The starting design is an antibody Fv that sits across helices and loops of a helix-turn-helix transcriptional regulator from Alphaproteobacteria. Nothing here is measured in a lab: every structure is predicted, and every effect is called from the computed interface.

The target: MPKVADTSEHERDLGKLGDAIRARRQALKVSQEALADAAGINRTHMGEVERGKRNISFMSIVKIATAMDAKASDIIAEAGL

The starting design: VH: EVQLVQSGAEVKKPGSSVKVSCKASGGTFKKSTISWVRQAPGQGLEWMGVIYLNLGVTNYAQKFQGRVTITADESTSTAYMELSSLRSEDTAVYYCARRPDDPGPRGSLAYWGQGTLVTVSS VL: NFMLTQPHSVSESPGKTVTISCTRSSGSISSNYIQWYQQRPGSAPTTVIYDYSNRPSGVPDRFSGSIDSSSNSASLTISGLKTEDEADYYCQSVDIRTMVYVFGGGTKLTVL

Predicted structure:
Amino acid sequence: MPKVADTSEHERDLGKLGDAIRARRQALKVSQEALADAAGINRTHMGEVERGKRNISFMSIVKIATAMDAKASDIIAEAGL
Amino acid sequence: EVQLVQSGAEVKKPGSSVKVSCKASGGTFKKSTISWVRQAPGQGLEWMGVIYLNLGVTNYAQKFQGRVTITADESTSTAYMELSSLRSEDTAVYYCARRPDDPGPRGSLAYWGQGTLVTVSS
Amino acid sequence: NFMLTQPHSVSESPGKTVTISCTRSSGSISSNYIQWYQQRPGSAPTTVIYDYSNRPSGVPDRFSGSIDSSSNSASLTISGLKTEDEADYYCQSVDIRTMVYVFGGGTKLTVL
Repeated sequence: MPKVADTSEHERDLGKLGDAIRARRQALKVSQEALADAAGINRTHMGEVERGKRNISFMSIVKIATAMDAKASDIIAEAGL
Repeated sequence: EVQLVQSGAEVKKPGSSVKVSCKASGGTFKKSTISWVRQAPGQGLEWMGVIYLNLGVTNYAQKFQGRVTITADESTSTAYMELSSLRSEDTAVYYCARRPDDPGPRGSLAYWGQGTLVTVSS
Repeated sequence: NFMLTQPHSVSESPGKTVTISCTRSSGSISSNYIQWYQQRPGSAPTTVIYDYSNRPSGVPDRFSGSIDSSSNSASLTISGLKTEDEADYYCQSVDIRTMVYVFGGGTKLTVL
């Protein structure tokens, strides 16, 4: 029987992704709002993403990474995922 | 198809400034990231700084902080590096370099300008 | 930021294999990608390896890259060495904590 993913695992993974995004943004010295604008995503969503509170789509991860001149795979690796 | 063409060689006096241009063609300039790297005669490559055009931010190597300014003009697809308070130790070839376009590798400096020799002498 | 250390020079005969090392001073070699550049006299650098081990289009497969966690280093290996491979070689990484680009000191390869 397939195992159902733990909701805590889902929340931990989104937290790791958010932390990796925040760390890169901070190293670039870019505001959340500026990153959201460059990535073409909602400014409120950007804050939720960094706090691990939003289950973002793969395409949103690509847009955020591209705005920081990175591959989505780089962000995912930095998140430990 | 990405090409970077830099301005010509310059001879400068100590204490002056130099501004080297780097005109890009091909690719999407507004989304590009352009680094400046210098090489003193007989020496290695030394990264000076970078501009992220889509974010409008720069980052400089600590050694050059306060003396280097990297800018760009989207209307001419040209990046600039200005180095002030020149000393003889700043004699070097100055390169601009750009990351590859999609789907190319994003971690490397794939496209390099031809280099601009700046000679600082009294 | 971490440093990347390369030997100052290496030499080897045509047809043989040479390996150029790039040792990372702090943090893990596996944490930040390594690129390798070739620079012939009077020319701008060109990429021969990116992201540890990938070759750009047009780079011969006798160029290969690897990493070794136990020595905390990356390596560029050139097999079937040709006289045209005589050049300076640089490794490079980016410290993603600061977004500072880091170059190794460079290695002069002589083909004798």

Numbering runs sequentially along each chain, not by an antibody scheme. Target Asp69, in a loop, takes a hydrogen bond from heavy Thr33 and both a salt bridge and a backbone hydrogen bond from heavy Arg99. In CDR-H2, heavy Tyr52 lies against target Leu28 and Asp69, and heavy Asn54 hydrogen-bonds to the backbone of target Ala67. Heavy Leu55 covers target Val30, Leu35 and Ala67, with heavy Val57 also against Val30. Light Asp51 pairs with target Lys71, light Ile96 rests on target Glu78, and light Met99 meets target Ala27 and Leu28. This design is our first reference, the best so far against which each mutant is judged.

Problem: True or false: heavy N54D/light D51Y would boost the binder's predicted affinity for the target.

Solution: False; predicted affinity falls sharply. The mutant cannot be placed reliably, so its contacts are unknown. Heavy Asp54 would lack the amide that donates a hydrogen bond to the target Ala67 backbone, and light Tyr51 would lack the charge that pairs with target Lys71. Either could be responsible.

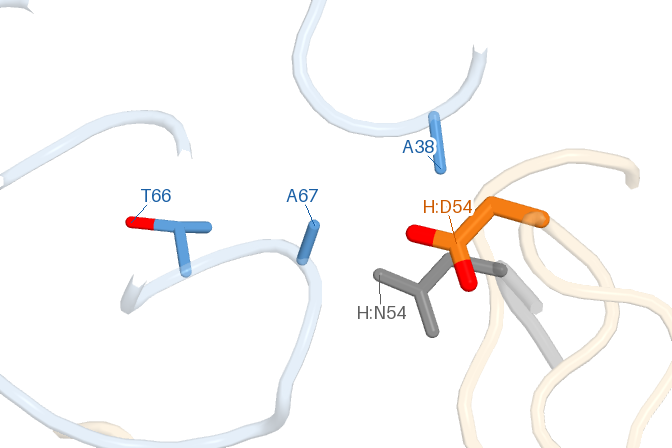
Heavy N54D beside target Ala38, Thr66 and Ala67, with the old side chain gray, the new one orange and the target's residues blue. Dashes in these pictures mark polar contacts in a single prediction; some don't hold up in repeat predictions, and the text doesn't count them.

Problem: Suppose someone swaps in heavy T33K/light M99I. Would that be an upgrade for predicted binding?

Solution: No, the prediction is more of a wash, and the reference stays. Heavy Lys33 touches target Asp69 without threonine's hydrogen bond, and light Ile99 keeps target Leu28 but loses Ala27. Elsewhere, heavy Tyr52 leaves target Leu28 and hydrogen-bonds to Asp69, while heavy Arg99 loses its backbone bond there. Light Ile96 trades target Glu78 for a backbone hydrogen bond to target Arg24, which light Arg97 now touches too. Gains and losses appear to cancel.

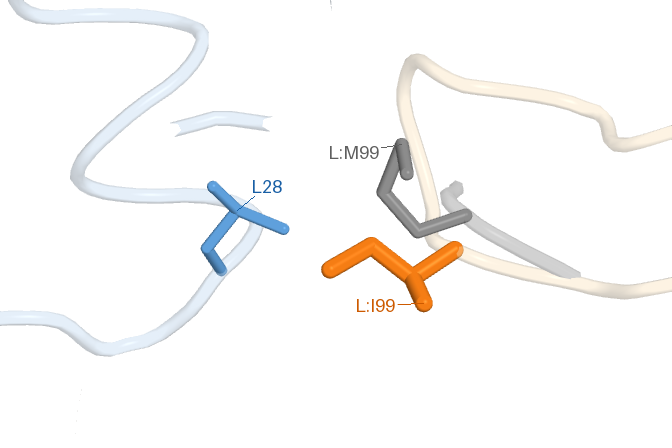
Light M99I beside target Leu28, with the old binder laid onto the new pose.

Problem: What is the impact of heavy N54Y/V57I on computed binding strength?

Solution: Computed strength decreases greatly, and no dependable pose emerges. Heavy Tyr54 puts a bulky ring where asparagine bonds to the target Ala67 backbone, and heavy Ile57 adds a carbon beside target Val30. Crowding is plausible, though we cannot assign it to either mutation.

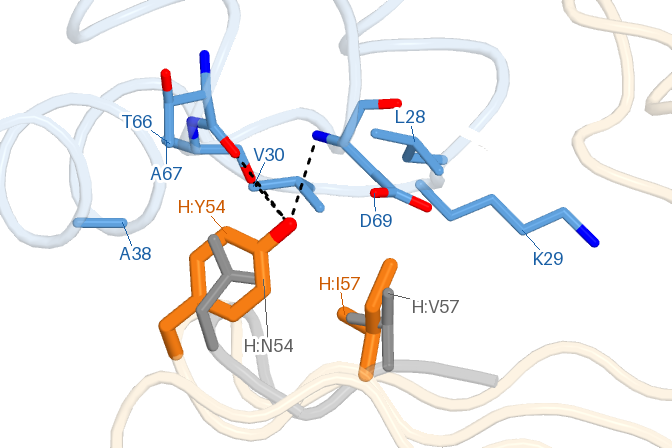
Heavy N54Y/V57I among target residues including Val30, Ala38 and Ala67.

Problem: Would you label heavy R106L a gain, a loss or neutral for predicted binding?

Solution: A predicted loss. Heavy Arg106, in CDR-H3, only grazes target Asp69, Ala70 and Lys71, yet with leucine the pose becomes uncertain. Such faint contact explains little, though a positive charge near target Asp69 may help even at a distance.

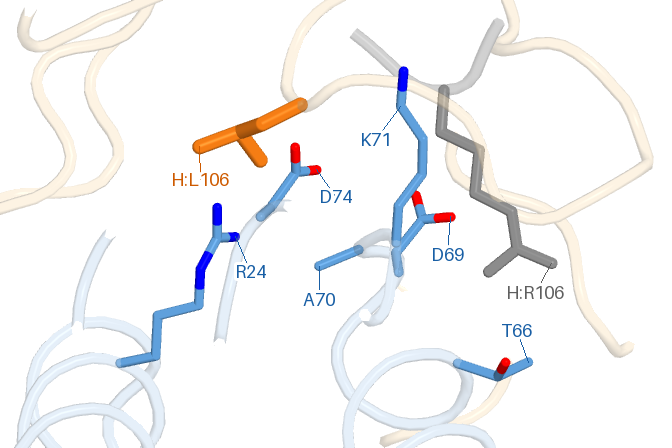
Heavy R106L laid onto the earlier design's pose, near target Asp69, Ala70 and Lys71.

Problem: Does heavy Y52R/N54L cost us anything in modelled binding?

Solution: No, it gains modelled binding and becomes the reference. Heavy Arg52 keeps tyrosine's contact with target Leu28 and adds a salt bridge to Asp69. Heavy Leu54 gives up the hydrogen bond to target Ala67 and settles against Ala38, while heavy Arg99 loses its bond to the target Asp69 backbone. The new charge pair and nonpolar contact probably outweigh those bonds, but we cannot divide the credit.

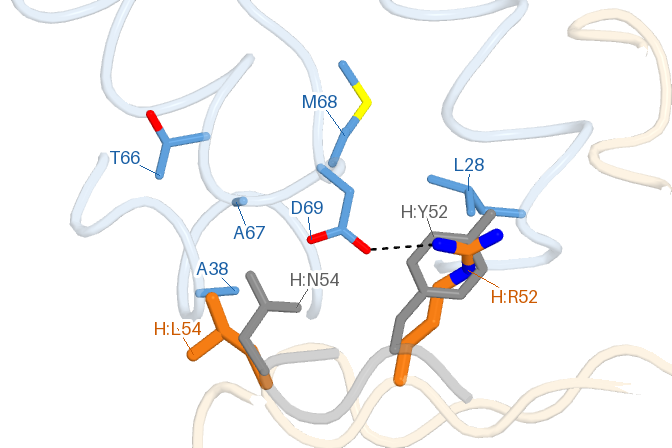
Heavy Y52R/N54L with target Leu28, Ala38, Ala67 and Asp69.

Problem: True or false: light I96H would raise the expected affinity.

Solution: False; expected affinity stays level, and we keep isoleucine. In the reference, light Ile96 of CDR-L3 lies against target Arg24 and Glu78. Histidine still leans on Arg24 and hydrogen-bonds to both. Those bonds may only repay the cost of taking polar groups out of water.

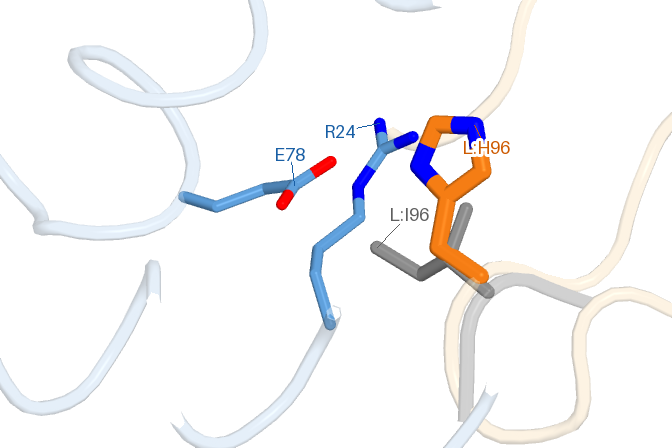
Light I96H with target Arg24 and Glu78.

Problem: Suppose we swap in light Y33F/M99F. Is that an upgrade for predicted binding?

Solution: No, a steep predicted downgrade, with no trustworthy pose. In the reference, light Tyr33 of CDR-L1 touches and hydrogen-bonds to target Asp74, and phenylalanine lacks the hydroxyl for that bond. Light Phe99 also puts a rigid ring where flexible methionine fits against target Ala27 and Leu28. Either change could hurt.

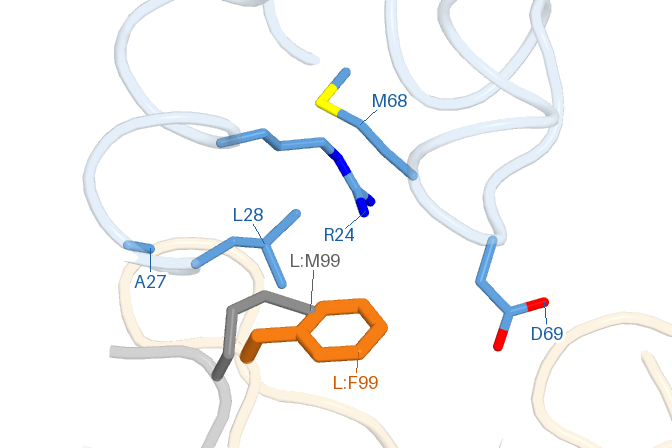
Light M99F near target Arg24, Ala27 and Leu28.

Problem: Can you identify the impact of heavy T33R/L55I on predicted binding strength?

Solution: Predicted strength decreases steeply, and the mutant's placement is unresolved. Heavy Arg33 replaces a small hydrogen-bond partner of target Asp69, where two heavy-chain arginines already gather. Heavy Ile55 branches closer to the backbone than leucine and may fit target Val30, Leu35 and Ala67 poorly. The earlier tolerance of heavy Lys33 casts some suspicion on Ile55, without isolating it.

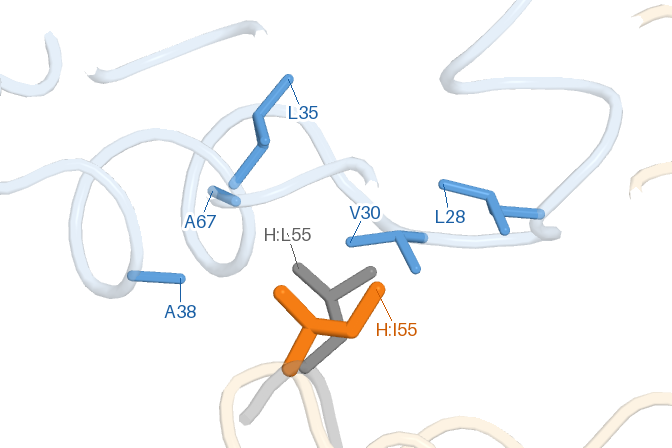
Heavy L55I near target Val30, Leu35 and Ala67.

Problem: Gain, loss or neutral: which label fits heavy R52L for computed binding?

Solution: A large computed loss, leaving no reliable pose. Leucine could in principle still meet target Leu28, but it cannot replace arginine's salt bridge to Asp69. Since the original tyrosine also supports a pose, this position seems to need reach and a polar tip, ideally a charged one.

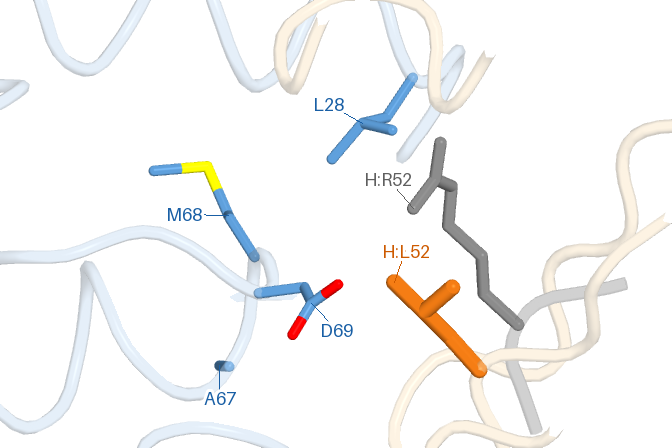
Heavy R52L with target Leu28, Ala67, Met68 and Asp69.

Problem: Does heavy L55Y/light D51I cost us any predicted binding?

Solution: Yes, a great deal of predicted binding is lost, and the complex cannot be modelled with confidence. Tyrosine may be too large for heavy Leu55's place on target Val30, Leu35 and Ala67, and light Ile51 cannot form the salt bridge to target Lys71. Both mutants lacking light Asp51 fare badly, but each carries a second mutation.

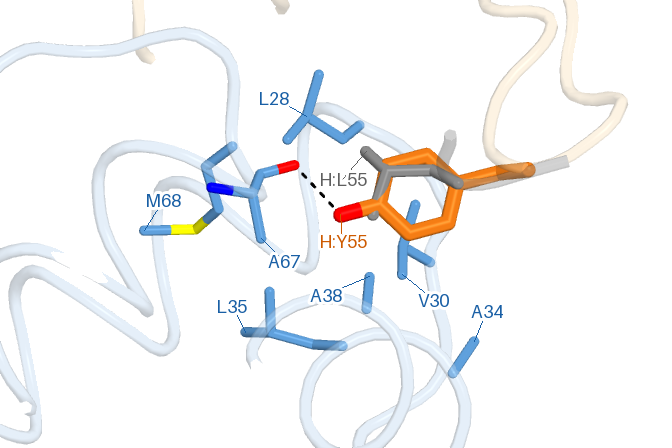
Heavy L55Y near target Val30, Ala34, Leu35 and Ala67.

Problem: True or false: heavy V57I/light R97G would boost modelled affinity.

Solution: False; modelled affinity goes down, and the pose is in doubt. Heavy Val57 already reaches target Val30, so isoleucine may overfill that spot. Light Arg97 only brushes target Ala27, but glycine could loosen CDR-L3. The contacts do not decide between these ideas.

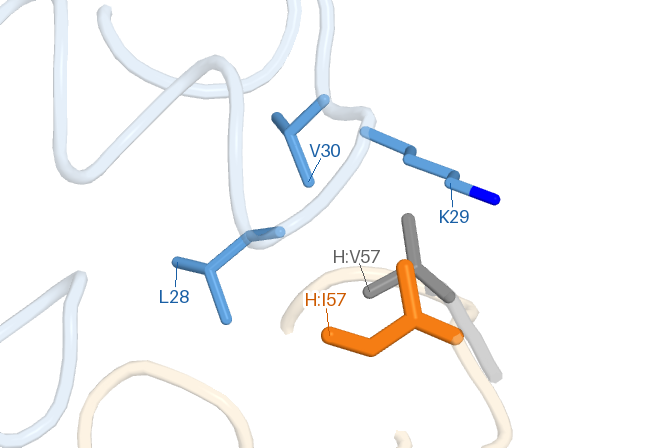
Heavy V57I beside target Leu28, Lys29 and Val30.

Problem: Suppose someone introduces heavy R99L/light I96Y. Would predicted binding get an upgrade?

Solution: Yes, a predicted upgrade, and this mutant becomes the reference. Heavy Leu99, in CDR-H3, stays against target Asp69 without arginine's salt bridge. Light Tyr96 keeps target Arg24 and lets go of Glu78. Heavy Arg52 and now heavy Arg106 both pair with target Asp69, so another arginine may be dispensable, and an aromatic ring generally sits well against an arginine such as target Arg24. Neither mutation is tested alone.

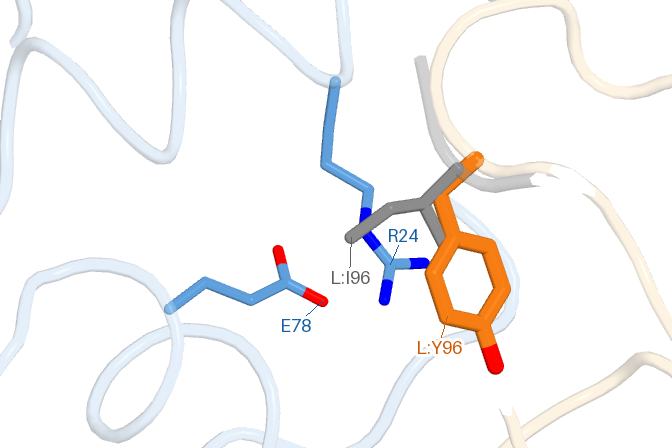
Light I96Y with target Arg24 and Glu78.

Problem: What impact does heavy L55H/R106N have on expected binding strength?

Solution: Expected strength decreases sharply, with no credible placement on the target. Heavy His55 brings a polar ring to the nonpolar patch of target Val30, Leu35 and Ala67. Heavy Asn106 is short and neutral, whereas the reference's arginine lies against target Asp69 and Ala70 and pairs with the aspartate. Both may contribute.

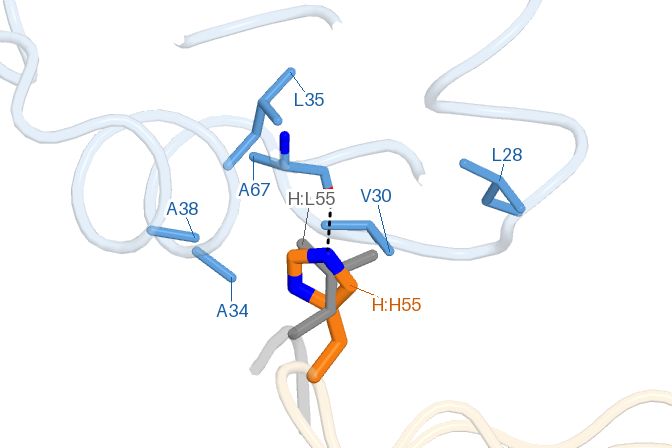
Heavy L55H near target Val30, Leu35 and Ala67.

Problem: How would you label heavy L54F/R106K for predicted binding: gain, loss or neutral?

Solution: A predicted loss. Heavy Phe54 touches target Ala38 and Ala67, just as leucine does in the reference. Heavy Lys106 loses arginine's salt bridge and close contacts, only skimming target Asp69 and Lys71. That suggests charge alone is insufficient here, although the larger ring at heavy 54 may share the blame.

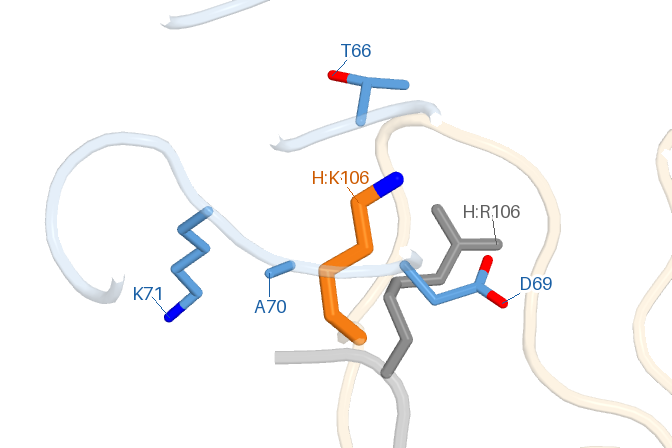
Heavy R106K with target Thr66, Asp69, Ala70 and Lys71.

Problem: Does light Y33N cost us anything in computed binding?

Solution: No, computed binding improves, and we carry this mutant forward as the reference. Light Asn33 hydrogen-bonds to target Asp74, as tyrosine does, so the contacts alone do not explain the gain. Perhaps the compact amide supplies that bond with less bulk to accommodate.

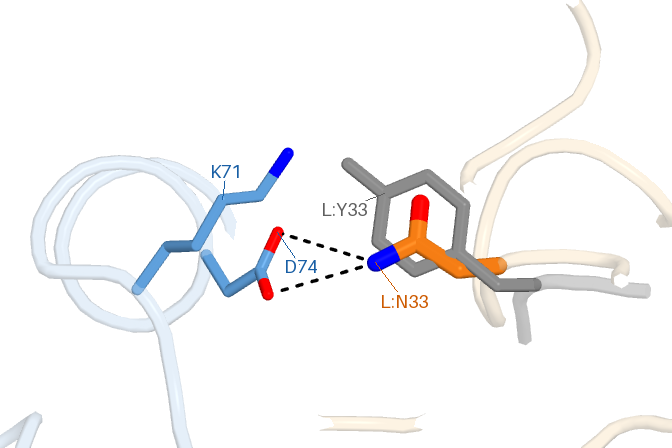
Light Y33N beside target Lys71 and Asp74.

Problem: True or false: light N33P/R97N would lift predicted affinity.

Solution: False; predicted affinity drops. Light Pro33 cannot donate a hydrogen bond to target Asp74 and makes no lasting contact. Light Asn97, like arginine, hardly reaches target Ala27, while light Met99 picks up a contact with target Arg24. The missing hydrogen bond is the likeliest cause, though it is not isolated.

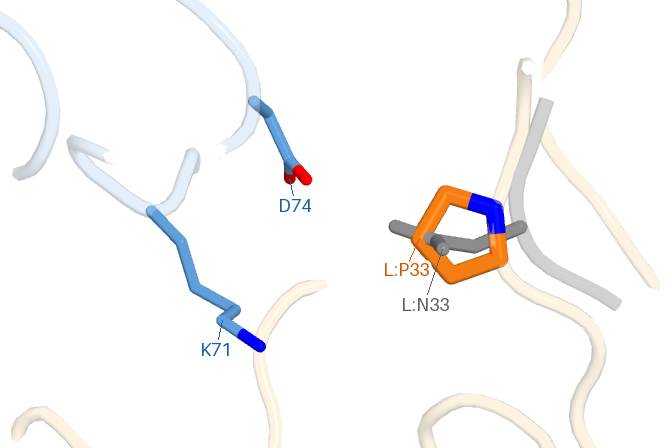
Light N33P beside target Lys71 and Asp74.

Problem: Suppose we swap in heavy D102S/light R97P. Would that upgrade modelled binding?

Solution: No, a large modelled downgrade. Heavy Asp102, in CDR-H3, only grazes target Thr66, and serine makes no consistent contact. Light Pro97 brushes target Ala27 as faintly as arginine does. These contacts cannot account for the drop; altered CDR loop shapes might.

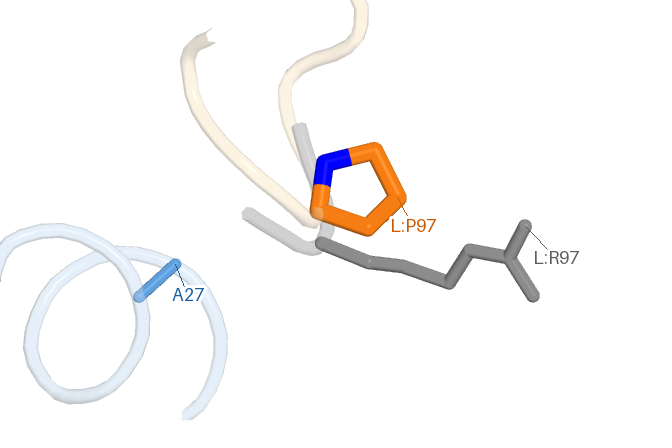
Light R97P beside target Ala27.

The best design overall carries heavy Y52R/N54L/R99L and light Y33N/I96Y, and it is predicted to bind far better than the start, with a confidently modelled interface.

Its sequence: VH: EVQLVQSGAEVKKPGSSVKVSCKASGGTFKKSTISWVRQAPGQGLEWMGVIRLLLGVTNYAQKFQGRVTITADESTSTAYMELSSLRSEDTAVYYCARLPDDPGPRGSLAYWGQGTLVTVSS VL: NFMLTQPHSVSESPGKTVTISCTRSSGSISSNNIQWYQQRPGSAPTTVIYDYSNRPSGVPDRFSGSIDSSSNSASLTISGLKTEDEADYYCQSVDYRTMVYVFGGGTKLTVL

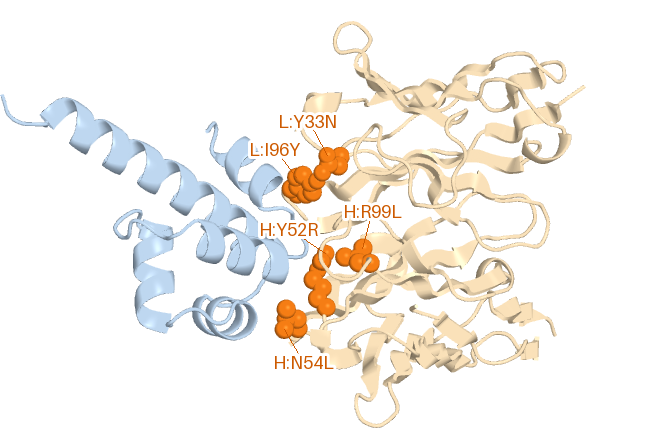
The whole final complex, with the target pale blue, the binder pale orange and the side chains that differ from the start as orange spheres.

What does this target want from a binder? Around target Asp69, the predictions favor arginines at heavy 52 and 106, with a small hydrogen-bonding threonine at heavy 33 and leucine sufficing at heavy 99. On the nonpolar surface of target Val30, Leu35, Ala38 and Ala67, they favor aliphatic side chains: heavy Leu54, Leu55 and Val57. From the light chain they favor a compact hydrogen-bond donor at 33 for target Asp74, an acid at 51 for target Lys71, tyrosine at 96 against target Arg24, and methionine at 99 against target Ala27 and Leu28.

The clearest things to avoid, each shown by a single mutation, are leucines in place of heavy Arg52 or Arg106. With less certainty, the paired mutations argue against rings at heavy 54 or 55, isoleucine at heavy 55 or 57, removing the polar partners of target Lys71 and Asp74, and glycine or proline at light 97, even though that position scarcely meets the target.